Student: The target is bacterial 50S ribosomal protein L25: MSENLVTIEAVVREQTGKEYARKLRKAGKIPANLMEKGKATSLELDPKWLGKAYKEGKKFNLTLNGETKLVVIKEVHLDAIKRMPLHVDLMYA

The starting design is an antibody Fv: VH: EVQLLESGGGLVQPGGSLRLSCAASGFTFSDYDMSWVRQAPGKGLEWVSAIDGGDGSTYYADSVKGRFTISRDNSKNTLYLQMNSLRDEDTAVYYCAKIHQYFFSVYFGDWGQGTLVTVSS VL: DIQMTQSPSSLSASVGDRVTITCQASQDIAWFVNWYQQRPGKAPKLLIFEADSLQTGVPSRFSGSGSGTDFTFTISSLQPEDIATYYCQQYEKSPDTFGQGTKLEIK

In silico complex, binder last:
Amino acid sequence: MSENLVTIEAVVREQTGKEYARKLRKAGKIPANLMEKGKATSLELDPKWLGKAYKEGKKFNLTLNGETKLVVIKEVHLDAIKRMPLHVDLMYA
Amino acid sequence: EVQLLESGGGLVQPGGSLRLSCAASGFTFSDYDMSWVRQAPGKGLEWVSAIDGGDGSTYYADSVKGRFTISRDNSKNTLYLQMNSLRDEDTAVYYCAKIHQYFFSVYFGDWGQGTLVTVSS
Amino acid sequence: DIQMTQSPSSLSASVGDRVTITCQASQDIAWFVNWYQQRPGKAPKLLIFEADSLQTGVPSRFSGSGSGTDFTFTISSLQPEDIATYYCQQYEKSPDTFGQGTKLEIK
């Protein structure tokens, strides 16, 4: 684990779909996907520090279910006019 | 090769109207947000308006709200700017620009050559 | 709106010189700065994005640095074709705003 990287906590999201994603964004969160060993886990996380993580090497420490592991930002879906992140794809490093 | 070609500029009296067009080629037009950026003679750059490629949402600088309307026709690969109630301060070269996105980065990555709008009595 | 203040407003330099242009934002904009080149009579062209990332096809003599409110654009060895006006642009918060420009001339 890299002690100098951003740490972001995430929660597994049970609900998915367009309407739920809008509710998340109103609450200051965004949906995310985490690819691990042939499966994708649907998460939600606060995007506040994602920009910093991206600029510092596209990596951060993801905390999920009390465990912290290094992840890589693989893709960002951004509202390019409003400058708002809408969704992020992650993968274990 | 991305190409953007503006047209429709010219001389117009204050209070008049003009419609600018920007013909786009070399990319999938409907996939990209587009913008108008202007430059008054001898002055710097000023963002004017943008339109979302997906949902068609429109955005305007305060200086042009209520007077200018951005639109697009994806079937013709063409961006438009309808300019009404023109004022002397709207005199500028108007550039069509393609908005590029890379992760958190947003920039005007492709520009047309511009079309001159002159508002004068 | 976020104001971007460039310095100097104009400068002259010789071929081979190192040229530095600065841009100051009216508030913290992290690294959300682009730099554009506009040659006389031409449309602007993106050179630098994310404060310090070089656009594809742009010569390596161009570079950028900075974060927060203070940003620097550098040409390491000035060439004749670099005659242009250079603009910084913030994209942290809508509306996008540009510096007033720096006109660069060759002695």

How does it sit?

Tutor: Every structure and outcome here is predicted, and no binding has been measured. Numbering runs sequentially along each chain. Heavy CDR-H3 lays Phe103 and Phe104 against target Tyr54, on a helix, and Val76, on a strand. Heavy Asp33, Ala50 and Tyr59 surround Ile81 in a target loop. Light Asp52 and Asp96 form salt bridges with target Lys55 and Arg83, respectively.

Student: Does heavy p.Phe103Asp leave affinity intact?

Tutor: Predicted affinity actually increases, and this candidate becomes the parent. Phe lay against target Tyr54, Lys58, Ile73, Lys74 and Val76. Asp touches only Tyr54 and Val76, but hydrogen-bonds to the former and to the latter's backbone. Although heavy Tyr102 loses its bond to target Lys58, a small acid seems to suit this lysine-flanked spot better than a ring.

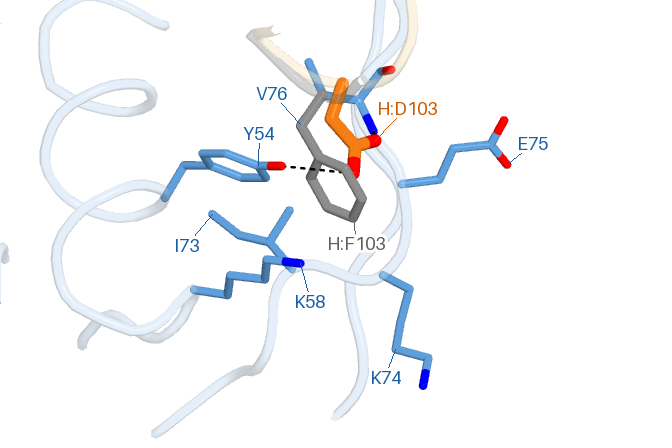
Heavy p.Phe103Asp near target Tyr54, Lys58 and Val76, with the old side chain gray, the new one orange and target residues blue. Here and below, any dashes link polar atoms that lie close in one sampled model; the description keeps to bonds found in a majority of the models.

Student: What happens with light p.Ser53Lys, in CDR-L2?

Tutor: Computed affinity rises, so the substitution is carried forward. Ser had no stable contact, and Lys only grazes target Tyr54. Light Glu50 now packs against Tyr54 but loses a backbone hydrogen bond with target Lys55, while heavy Asp103 now pairs with target Lys58. The benefit may be indirect.

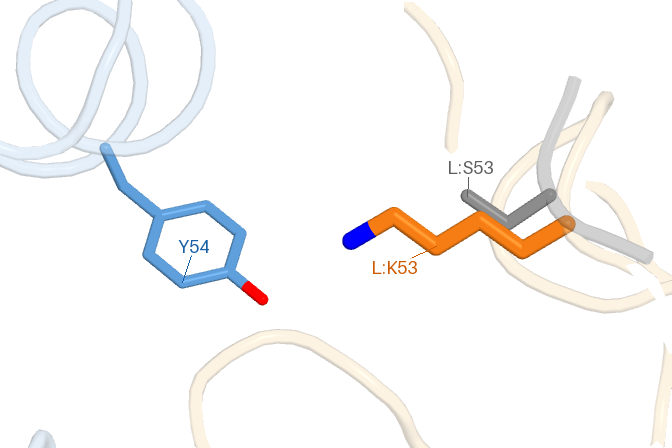
Light p.Ser53Lys beside target Tyr54.

Student: Is heavy p.Asp103Glu a gain, a loss or neutral?

Tutor: A large predicted loss. Glu keeps the salt bridge to target Lys58 and hydrogen-bonds to Tyr54, but gives up the bond to the Val76 backbone. Light Glu50 also lets go of Tyr54. With charge unchanged, the extra methylene probably spoils the fit.

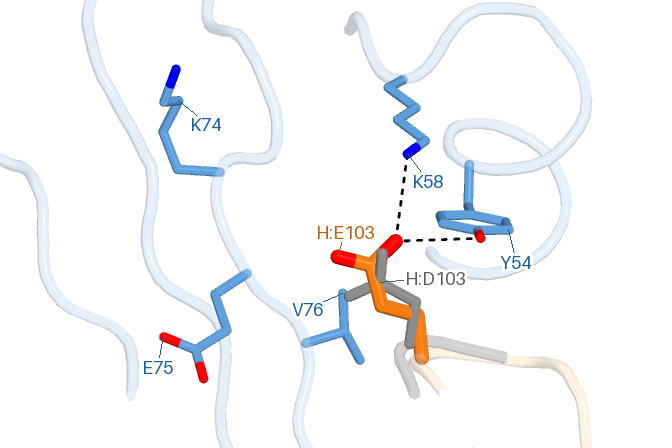
Heavy p.Asp103Glu among target Tyr54, Lys58 and Val76.

Student: Does affinity survive heavy p.Phe104Leu?

Tutor: No, modelled affinity drops sharply. Phe spans target Leu50, Gly51, Tyr54, Val76 and Leu78. Leu keeps the last three but misses Leu50 and Gly51, and light Glu50 again leaves Tyr54. Hydrophobicity alone is apparently insufficient without the ring's reach across to the helix.

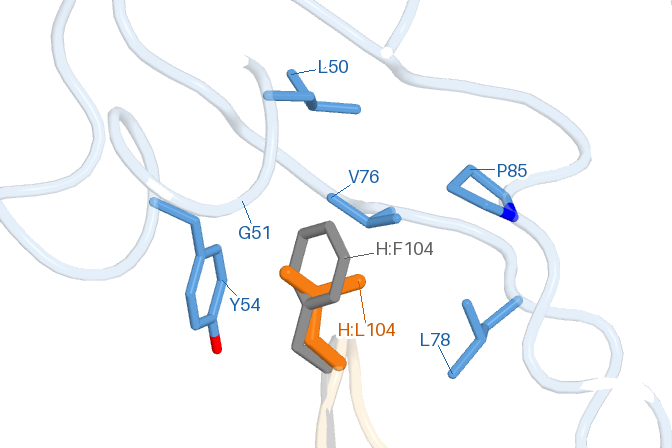
Heavy p.Phe104Leu with target Leu50, Gly51, Tyr54, Val76 and Leu78.

Student: What does heavy p.Phe104Arg do?

Tutor: Predicted affinity falls steeply. No reliable pose emerges, so its contacts are unknown. Replacing the ring with a flexible cation would plausibly be costly in this largely nonpolar patch.

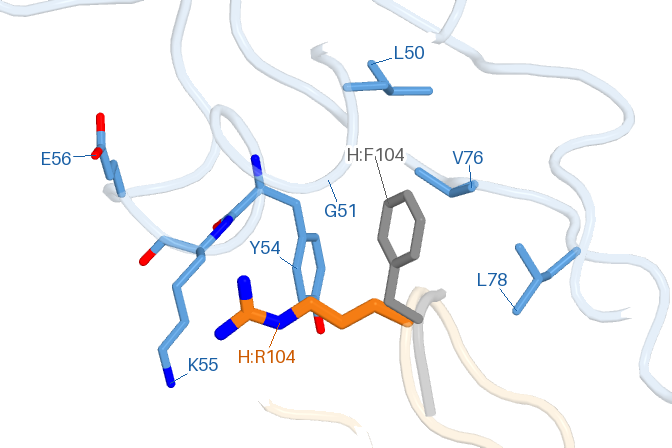
Heavy p.Phe104Arg laid onto the parent's pose, near target Leu50, Tyr54, Val76 and Leu78.

Student: How would you label heavy p.Asp52Asn, in CDR-H2?

Tutor: Neutral in the prediction, so the parent stays. Asp sits near target Asp79, a like charge, whereas Asn just brushes Ile81. Removing that possible repulsion brings no clear benefit, suggesting it costs little.

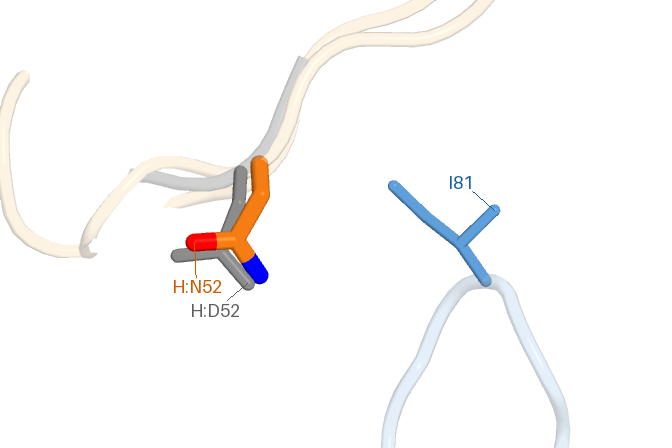
Heavy p.Asp52Asn beside target Ile81.

Student: Do light p.Lys53Tyr and p.Asp96Gln together preserve affinity?

Tutor: No, computed affinity drops heavily, and the pose becomes uncertain. Lys53 only skimmed target Tyr54, while Asp96, in CDR-L3, formed a salt bridge with target Arg83 that neutral Gln cannot make. That is a plausible cause, but neither substitution is tested alone.

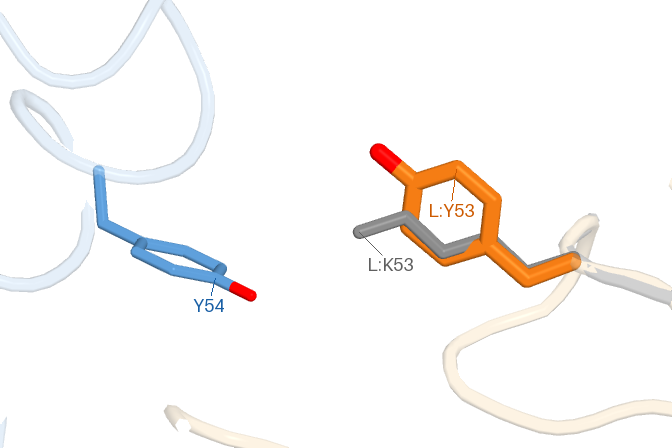
Light p.Lys53Tyr laid onto the parent's pose, beside target Tyr54.

Student: What happens when heavy p.Val106Gly is introduced?

Tutor: Expected affinity falls a long way, with no dependable pose. Val rests against Ala80 and Arg83 in the target loop. Gly has no side chain to fill that space and may also loosen CDR-H3.

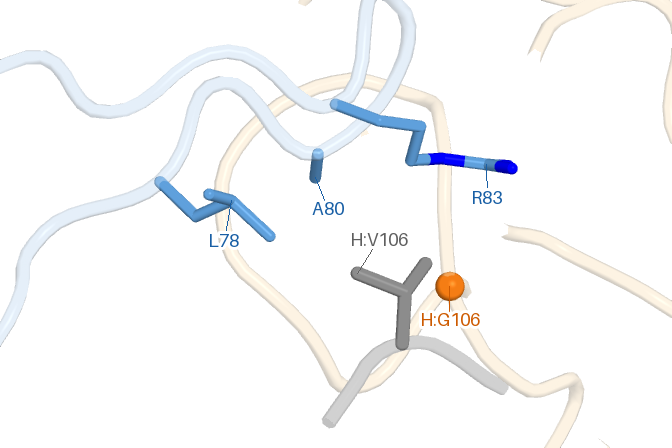
Heavy p.Val106Gly laid onto the parent's pose, near target Leu78, Ala80 and Arg83.

Student: Gain, loss or neutral for heavy p.Asp103Gly with light p.Trp31Leu?

Tutor: A large modelled loss. Gly loses Asp's links to target Tyr54, Lys58 and the Val76 backbone, only skimming Val76 and Leu78. In CDR-L1, Trp lay against target Lys55, while Leu makes no lasting contact. Light Asp28 and Ala30 engage Lys55 instead, apparently without compensating. Either substitution could be responsible.

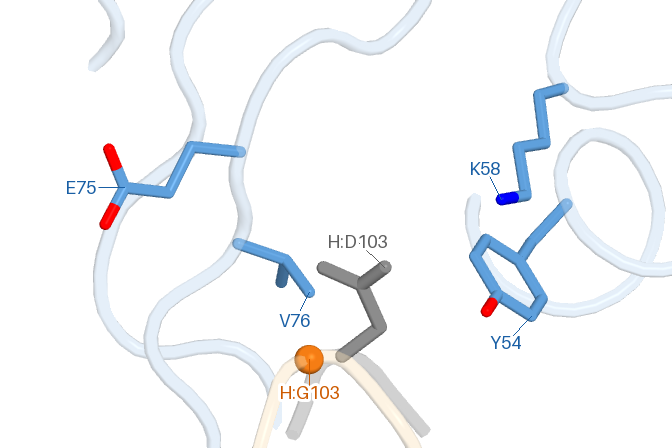
Heavy p.Asp103Gly with target Tyr54, Lys58 and Val76.

Student: Is affinity intact with heavy p.Phe104His?

Tutor: No, predicted affinity is much lower, and no trustworthy pose appears. His is aromatic, but smaller and more polar than Phe. Taken with Leu and Arg, this suggests that the patch around target Leu50, Val76 and Leu78 needs both size and nonpolar character.

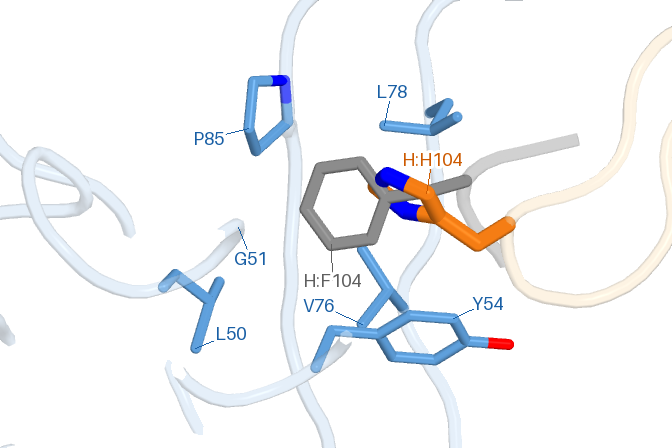
Heavy p.Phe104His with target Leu50, Tyr54, Val76 and Leu78.

Student: What follows from heavy p.Asp103Asn plus light p.Trp31Gly?

Tutor: Computed affinity falls substantially. Asn hydrogen-bonds to target Tyr54 and the Val76 backbone, but cannot keep the salt bridge to Lys58. Gly hardly reaches target Lys55, where Trp packed, and light Glu50 loses its hold on Tyr54. The missing charge and the missing ring cannot be weighed separately.

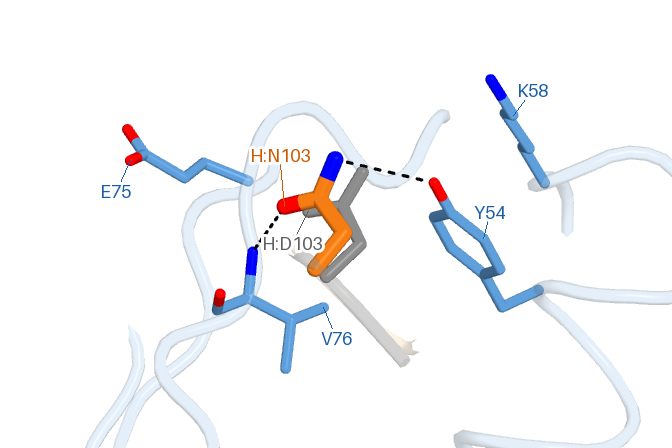
Heavy p.Asp103Asn among target Tyr54, Lys58 and Val76.

Student: How do you label heavy p.Tyr102His with light p.Ser94Pro?

Tutor: A predicted gain, and both enter the parent. Neither Tyr nor His at heavy 102 contacts the target consistently. In CDR-L3, Ser just grazed target Ile81, whereas Pro packs against Lys82 and Arg83. Its ring can lie along their aliphatic stems and may stiffen the binder loop, though the pairing leaves the credit unassigned.

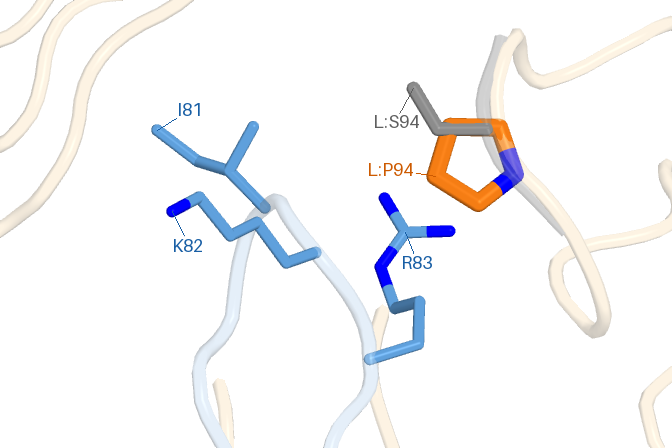
Light p.Ser94Pro against target Ile81, Lys82 and Arg83.

Student: Does light p.Tyr91Phe, in CDR-L3, leave affinity intact?

Tutor: No, modelled affinity drops. The backbone hydrogen bond with target Arg83 survives. Elsewhere, heavy Asp103 loses the backbone-to-backbone bond it has with target Val76 in this parent, and light Glu50 releases Tyr54. The hydroxyl may help position the binder's loops, but the local contacts do not explain the result.

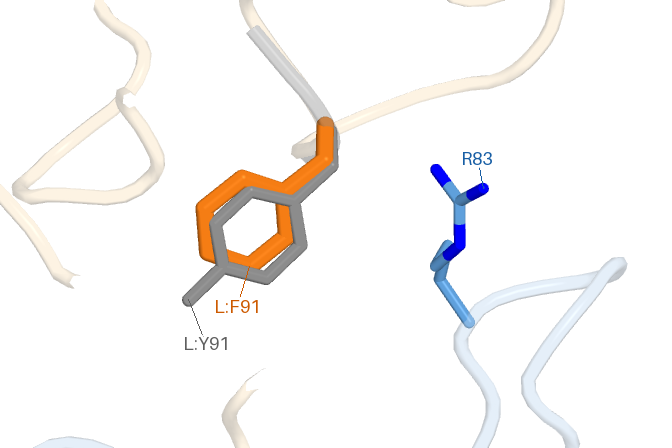
Light p.Tyr91Phe beside target Arg83.

Student: What happens with heavy p.Tyr59Gly and heavy p.Asp103Ser?

Tutor: Predicted affinity falls markedly. Tyr59, in CDR-H2, covered target Ile81 and Lys82, while Gly scarcely meets Ile81. Ser103 still touches target Tyr54 but loses the bonds to the Val76 backbone, and light Glu50 slips off Tyr54. Both ends of the interface lose contacts, so neither substitution can be singled out.

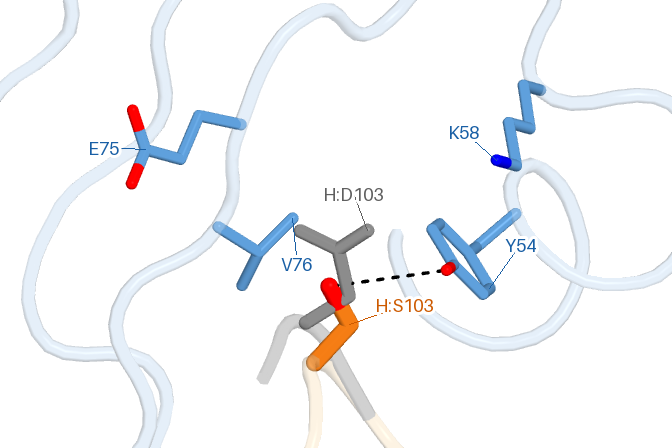
Heavy p.Asp103Ser with target Tyr54, Lys58 and Val76.

Student: And on this parent, is heavy p.Asp52Asn a gain, a loss or neutral?

Tutor: Neutral again by prediction, and it is not kept. Asp and Asn both only brush target Ile81, so charge here seems to matter little.

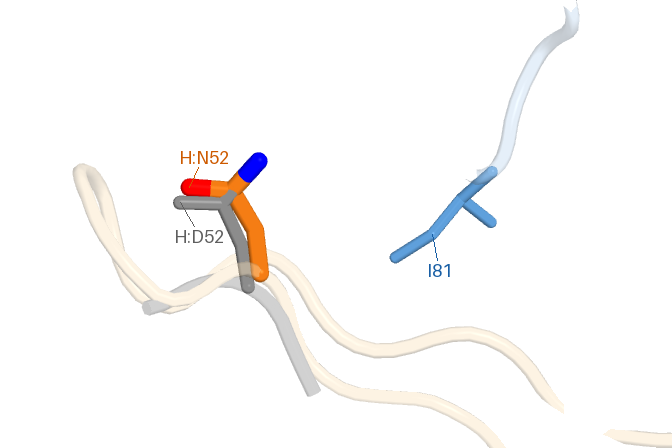
Heavy p.Asp52Asn next to target Ile81.

Student: Which design comes out best overall?

Tutor: The one carrying heavy p.Phe103Asp and p.Tyr102His with light p.Ser53Lys and p.Ser94Pro. It has a confidently modelled interface and is predicted to bind far better than the start: VH: EVQLLESGGGLVQPGGSLRLSCAASGFTFSDYDMSWVRQAPGKGLEWVSAIDGGDGSTYYADSVKGRFTISRDNSKNTLYLQMNSLRDEDTAVYYCAKIHQHDFSVYFGDWGQGTLVTVSS VL: DIQMTQSPSSLSASVGDRVTITCQASQDIAWFVNWYQQRPGKAPKLLIFEADKLQTGVPSRFSGSGSGTDFTFTISSLQPEDIATYYCQQYEKPPDTFGQGTKLEIK

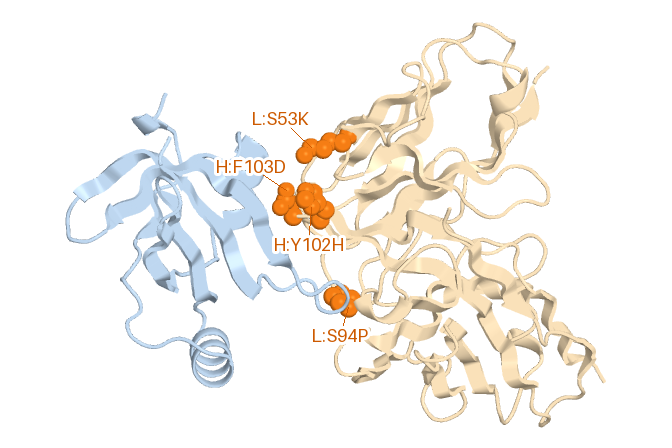
The whole final complex, with the target pale blue, the binder pale orange and side chains that differ from the start as orange spheres.

Student: So what does this target want from a binder?

Tutor: The predictions favor a large nonpolar ring at heavy 104, spanning the target's helix and strand, and a short acid at heavy 103, beside target Tyr54 and the Val76 backbone. At the target loop from Ala80 to Arg83, they favor keeping heavy Val106 for packing and light Tyr91 with its hydroxyl. Lys is preferred to Ser at light 53, despite little direct contact.

Paired substitutions give weaker support for aromatics at heavy 59 and light 31, an acid at light 96 facing target Arg83, and light Pro94 together with heavy His102. Heavy 52 accepts Asp or Asn.

The predictions argue against lengthening the acid at heavy 103, putting a smaller, polar or charged residue at heavy 104, or stripping packing side chains down to Gly. Several poorer candidates also lose the hold of light Glu50 on target Tyr54, so that contact looks worth preserving.